# Substitutions in an antibody Fv against a Bacillus IDEAL domain-containing protein

The target is an IDEAL domain-containing protein from Bacillus.

Target sequence: MRNIVEGDWVEALGEVDRRMFHISGYVVKISEGEILVKTTKGKYTAVPKHWVKNLDVTITKDELKALIDLSLDIKDEHLFRMCVRDLQALQDK

Starting Fv, numbered sequentially along each chain: VH: EVQLVESGGGLVQPGGSLRLSCAASGFPLELYGMHWVRQAPGKGLEWVAYISTYEDKTSYADSVKGRFTISADTSKNTAYLQMNSLRAEDTAVYYCARTAISDDNYFQYWGQGTLVTVSS VL: DIQMTQSPSSLSASVGDRVTITCRASQSIDDDLAWYQQKPGKAPKLLIYSASKLASGVPSRFSGSRSGTDFTLTISSLQPEDFATYYCQQFDEDTLRSTFGQGTKVEIK

All structures and binding outcomes here are computed predictions, and none has been checked by experiment.

## Step 1: VH A100K + D103L

In CDR-H3, VH A100 rests against target V16 and F21, and VH D103 against target K43 and T45. The A100K + D103L variant is predicted to lose much of its affinity. No reliable binding arrangement emerges. A long, charged lysine may suit the nonpolar surface beside VH A100 poorly, although this step cannot separate the two substitutions.

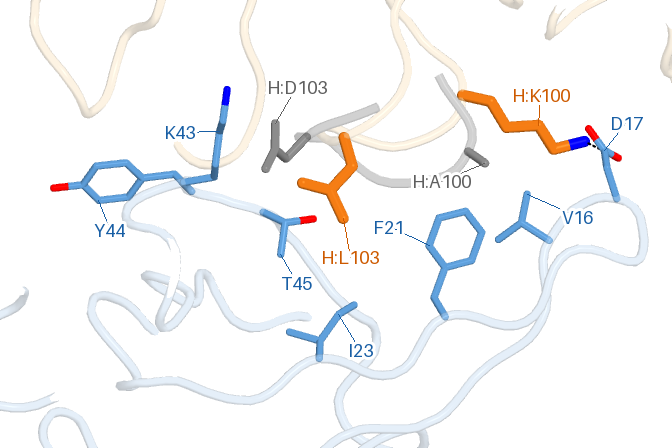
VH A100K + D103L near target V16, F21, K43 and T45, with old side chains gray, new ones orange and target residues blue. Each close-up shows one of several predicted models, with close polar atoms joined by dashes; only those that persist from model to model count as bonds in the text.

## Step 2: VH S102L + Q108E

VH S102 hydrogen-bonds to the backbone of target A46, while VH Q108 touches target V16. With S102L + Q108E, predicted binding goes down, and the starting design remains the parent. The new contacts are uncertain. Leucine lacks serine's hydroxyl and glutamate puts a charge beside a valine, so either could be responsible.

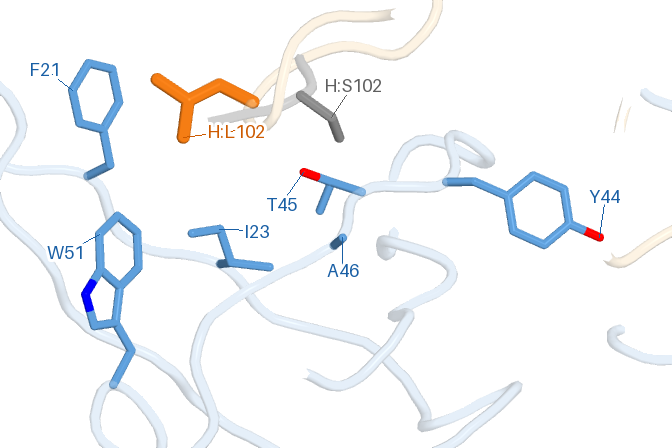
VH S102L with target F21, I23, T45 and A46.

## Step 3: VH L31M + VH D103L + VL K53I

VH L31, in CDR-H1, lies across target K29, S31, E34, I35 and L36. VH D103 meets target K43 and T45, and VL K53 has no lasting contact. Here the three substitutions lower predicted binding. The complex cannot be modelled with confidence. Flexible methionine may fit less snugly than branched leucine, but its effect is not isolated.

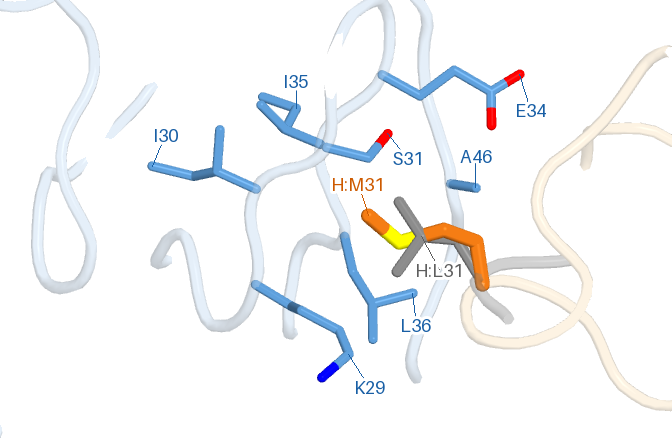
VH L31M with target K29, S31, E34, I35 and L36.

## Step 4: VH S102P + D103L

VH S102 pairs its backbone with that of target A46, next to where VH D103 touches target K43 and T45. Against the target, S102P + D103L makes for a better predicted binder, which becomes the parent.

Proline gives up the hydrogen bonds and sits against target T45 and A46. VH L103 keeps the aspartate's neighbors and adds a backbone hydrogen bond to target T45. Nearby, VH D104 reaches target F21 and VH Q108 hydrogen-bonds to target R19, which VH Y106 no longer touches. Proline may stiffen the loop in a useful shape while leucine covers the target strand, but the gain belongs to the pair.

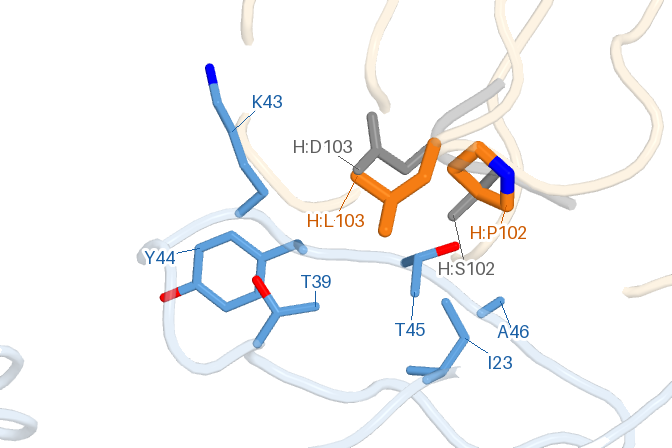
VH S102P + D103L with target K43, T45 and A46.

## Step 5: VH A100K

In the new parent, VH A100 still touches target V16 and F21. A100K alone yields a binder expected to grip the target far less firmly than the parent does. No dependable complex is found. Lysine is thus sufficient for a large loss, plausibly because this site cannot accommodate its length or charge.

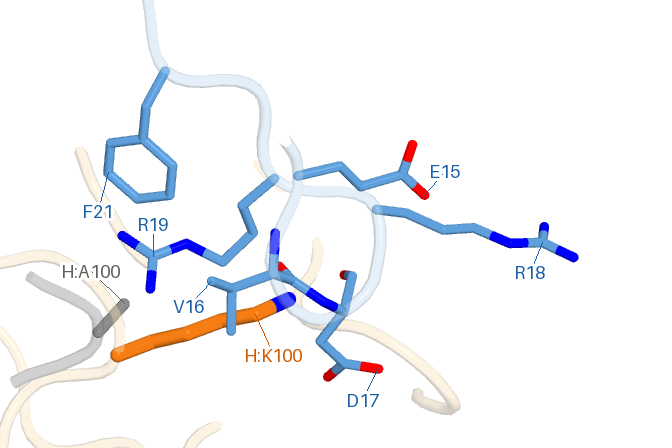
VH A100K, with the variant laid onto the parent's pose, near target V16, D17 and F21.

## Step 6: VH L31I + I101G

VH L31 now contacts target S31, E34, L36 and A46, while VH I101 covers a hydrophobic patch formed by target F21, I23 and W51. The L31I + I101G variant suffers a large loss of predicted affinity. Its placement on the target is unresolved. Glycine could uncover the patch and loosen the loop, and isoleucine's branch near the backbone could disturb CDR-H1.

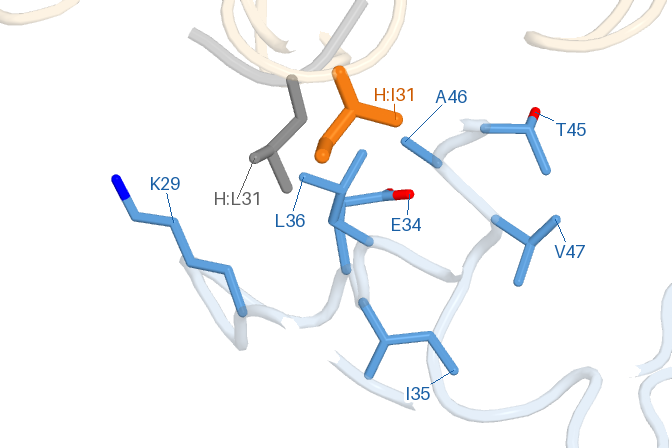
VH L31I, with the variant laid onto the parent's pose, near target E34, L36 and A46.

## Step 7: VH L103Q

VH L103 lies along target K43 and T45, with a backbone hydrogen bond to the latter. With L103Q, computed binding goes down sharply, and no trustworthy structure remains. Glutamine is similar in size but polar, which suggests that this parent depends on leucine's nonpolar surface meeting the hydrocarbon parts of those target side chains.

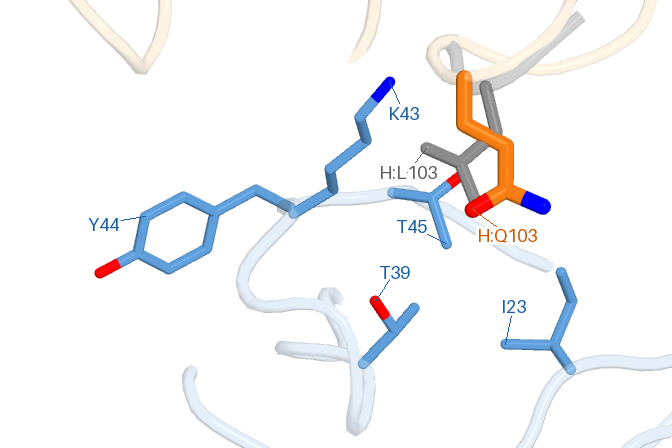
VH L103Q with target K43, Y44 and T45.

## Step 8: VL A55R

VL A55, in CDR-L2, only grazes D17 in a target loop. Here A55R keeps predicted binding about steady and is not carried forward. Arginine forms a salt bridge with target D17, but VL S56 loses a hydrogen bond to the same residue. One polar interaction may simply be replacing another.

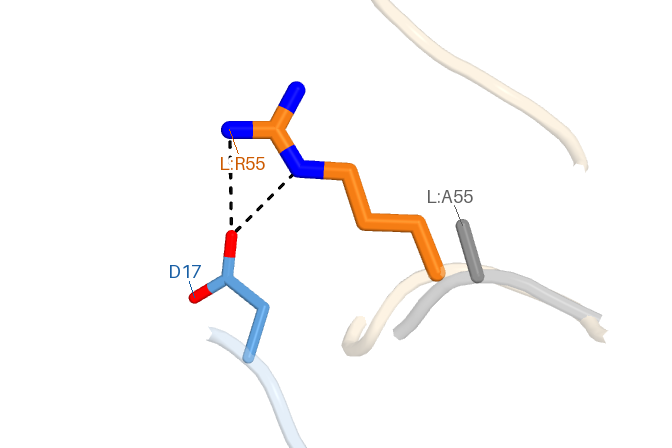
VL A55R beside target D17.

## Step 9: VH Y54P + E55R

In CDR-H2, VH Y54 leans on target V28, K29, L36 and Y44, and VH E55 also touches target Y44. Y54P + E55R makes for a far worse predicted binder, with no well-defined docking. Proline removes a broad aromatic surface and may distort the loop, while arginine reverses a charge. Either change could account for the loss.

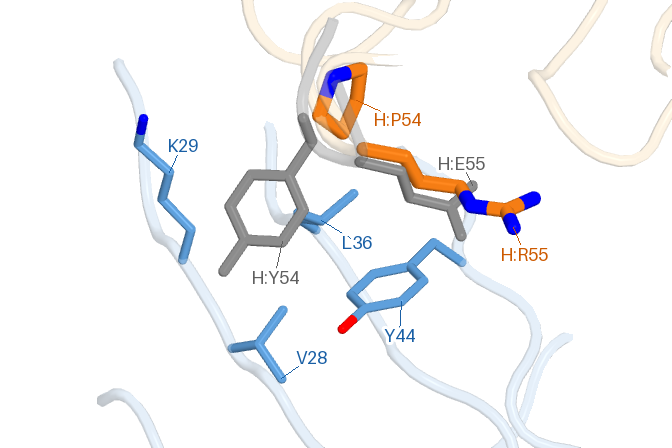
VH Y54P + E55R with target V28, K29, L36 and Y44.

## Step 10: VH G33A + VL K53I + VL A55R

Neither VH G33 nor VL K53 contacts the target consistently, and VL A55 just brushes target D17. The three substitutions yield a binder predicted to grip more firmly than the parent, and all are carried forward.

VL I53 now rests on target R19, VL R55 forms a salt bridge with target D17, and VH A33 makes no lasting contact. The Fv also shifts, bringing VH P102 onto target F21 and I23, while VH L31 leaves target L36 and VH E30 loses a salt bridge to target K29. Since VL A55R alone changes little, the gain probably needs at least one of its companions.

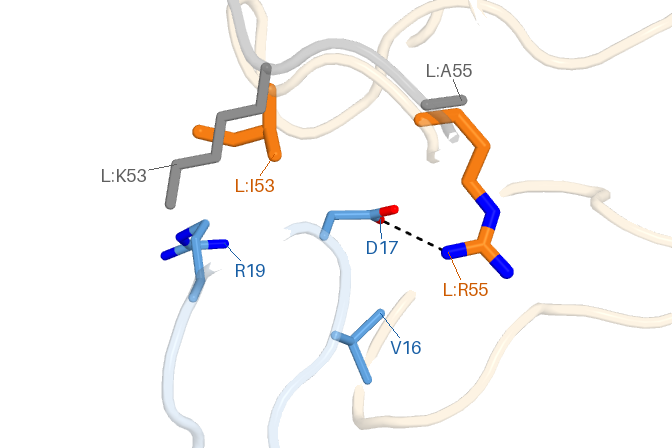
VL K53I + A55R, with the old binder laid onto the new pose, near target V16, D17 and R19.

## Step 11: VH P28A + I101R + L103D

In the shifted parent, VH P28 touches target S31 and E34, VH I101 touches target A46 and P48, and VH L103 touches target T45. The P28A + I101R + L103D variant loses predicted affinity. VH R101 hydrogen-bonds to target T45, but VH A28 and D103 make only glancing contacts. VH P102 slides from target F21 and I23 to T45 and A46, so poorer cover of the hydrophobic patch is a likely contributor.

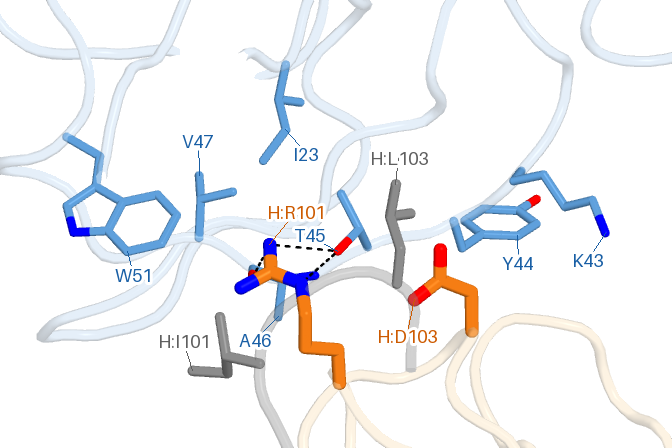
VH I101R + L103D with target Y44, T45 and A46.

## Step 12: VH L31Y + VL R55L + VL S56G

VH L31 sits against target K29, S31, E34 and I35. Target D17 takes a salt bridge from VL R55 and a backbone hydrogen bond from VL S56. With these substitutions, modelled binding falls steeply, leaving no credible complex. Tyrosine may be too bulky, leucine cannot form the salt bridge, and glycine may loosen CDR-L2. Their shares are unknown.

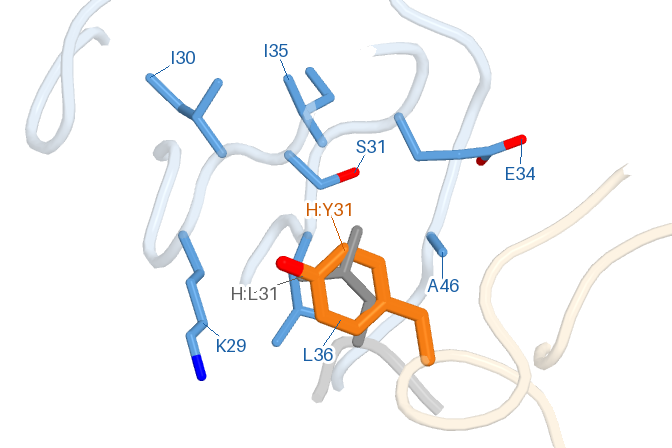
VH L31Y with target K29, S31, E34 and I35.

## Step 13: VH L31G + VL Y49N + VL L54F

VH L31 again starts against target K29, S31, E34 and I35. The framework residue VL Y49 hydrogen-bonds to target D17, which VL L54 scarcely reaches. Here the combination greatly lowers predicted binding, and the contacts cannot be assigned reliably. Shortening both VH L31 and VL Y49 may weaken two separate parts of the interface at once.

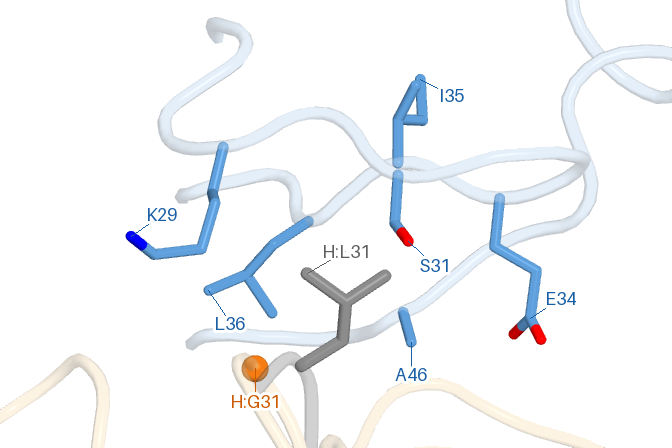
VH L31G, with the variant laid onto the parent's pose, near target K29, S31, E34 and I35.

## Step 14: VH P102G

VH P102 nestles against target F21, I23 and W51. Against this target, P102G makes for a worse predicted binder. Glycine forms a backbone hydrogen bond to target T45, and VH E30 regains its salt bridge to target K29. These polar gains apparently cannot replace the proline ring's hydrophobic contact and rigidity.

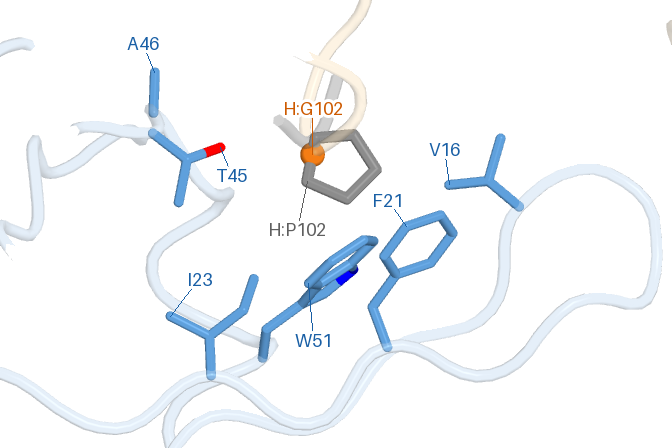
VH P102G with target F21, I23, T45 and W51.

## Step 15: VH P28T

VH P28 lies against target S31 and E34. P28T yields a binder expected to grip about as firmly as the parent, which is retained. Threonine hydrogen-bonds to target S31 and makes a backbone hydrogen bond to target E34. VH E30 gains a salt bridge to target K29, while VH L31 loses touch with target S31. The new bonds may do little more than replace bonds to water.

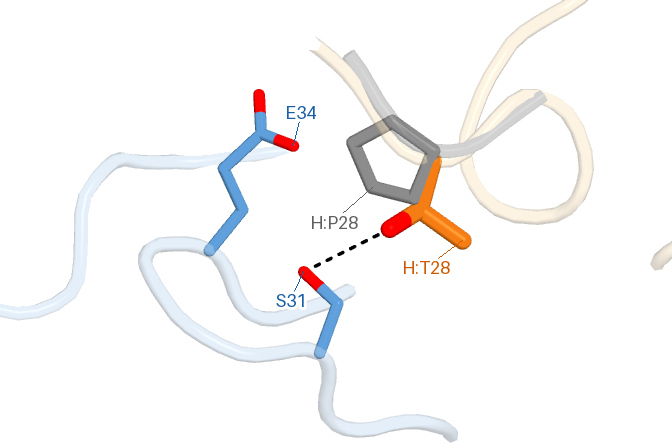
VH P28T with target S31 and E34.

## Step 16: VH Y54F + VL R55L

VH Y54 contacts target L36 and Y44, and VL R55 pairs with target D17. The variant carrying both substitutions is predicted to lose much of its affinity. Phenylalanine preserves the ring contacts, whereas leucine hardly reaches target D17. VL Y49 also stops resting on target D17, and VH P102 leaves target I23. This pattern points toward the lost arginine, although a role for the tyrosine hydroxyl cannot be excluded.

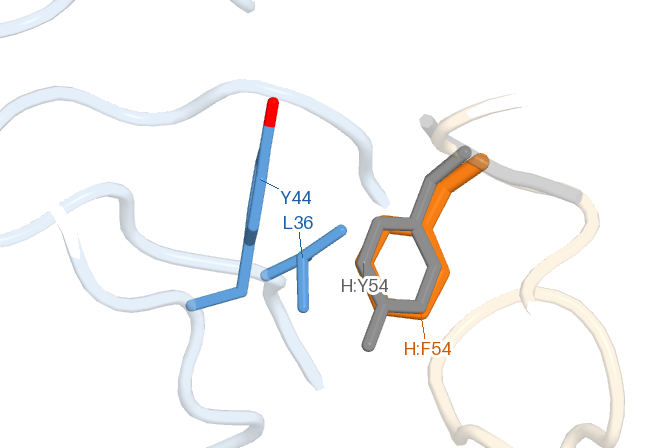
VH Y54F with target L36 and Y44.

## Step 17: VH I101T

VH I101 rests on target A46 and P48. With I101T, predicted binding goes up, and the variant becomes the parent. Threonine only skims target V16, T45 and A46, while VH P28 gains contact with target E32 and VH E30 with target S31. The local contacts do not explain the gain. With VH P102 covering the hydrophobic patch, a smaller neighbor may let the Fv settle better.

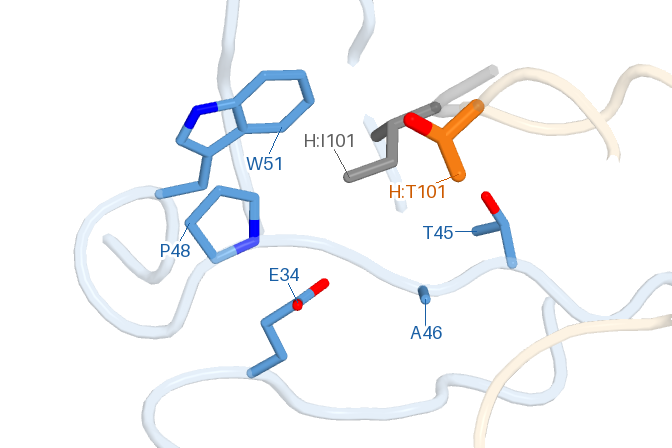
VH I101T with target T45, A46 and P48.

## Step 18: VH A100K

VH A100 no longer has a persistent target contact. Here A100K lowers predicted binding severely, and no convincing complex forms. Lost contacts cannot explain this result. Alanine's small size may instead matter to the shape of CDR-H3 or to its close approach to the target.

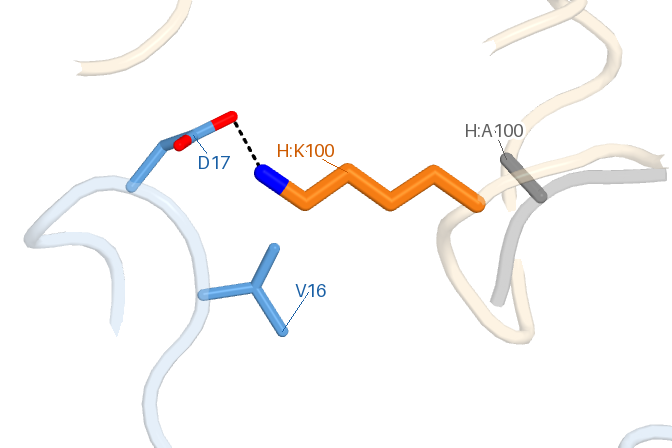
VH A100K near target V16 and D17.

## VH G33A + I101T + S102P + D103L with VL K53I + A55R

The best design overall comes from step 17 and retains the substitutions of steps 4 and 10. It is predicted to bind far better than the starting Fv, with a confidently modelled interface.

Final sequence: VH: EVQLVESGGGLVQPGGSLRLSCAASGFPLELYAMHWVRQAPGKGLEWVAYISTYEDKTSYADSVKGRFTISADTSKNTAYLQMNSLRAEDTAVYYCARTATPLDNYFQYWGQGTLVTVSS VL: DIQMTQSPSSLSASVGDRVTITCRASQSIDDDLAWYQQKPGKAPKLLIYSASILRSGVPSRFSGSRSGTDFTLTISSLQPEDFATYYCQQFDEDTLRSTFGQGTKVEIK

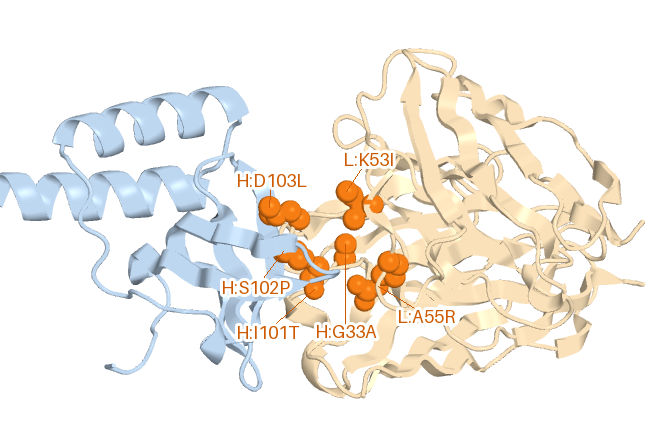
The final complex, with the target pale blue, the binder pale orange and side chains that differ from the start shown as orange spheres.

The predictions favor a compact, rigid, nonpolar residue at VH 102, where proline covers target V16, F21, I23 and W51. Around it they favor small alanine at VH 100, threonine over isoleucine at VH 101, and leucine over glutamine at VH 103, although none of these is a main contact in the final complex.

Along the target strands, the favored design keeps aliphatic VH L31 against target K29, S31, E34 and I35, and aromatic VH Y54 against target L36 and Y44. VH Y32 hydrogen-bonds to target E34, while acidic VH E30 and VL E93 pair with target K29 and K43, respectively. VH 28 accepts proline or threonine. Target D17 is best served by positive VL R55 together with hydrogen bonds from VL Y49 and S56, with nonpolar VL I53 against nearby target R19.

The clearest choices to avoid are lysine at VH 100, glycine at VH 102 and glutamine at VH 103, each of which lowers predicted binding on its own. The predictions also favor leaving VH L31, VH Y54 and VL R55 in place, though that evidence comes only from combined substitutions.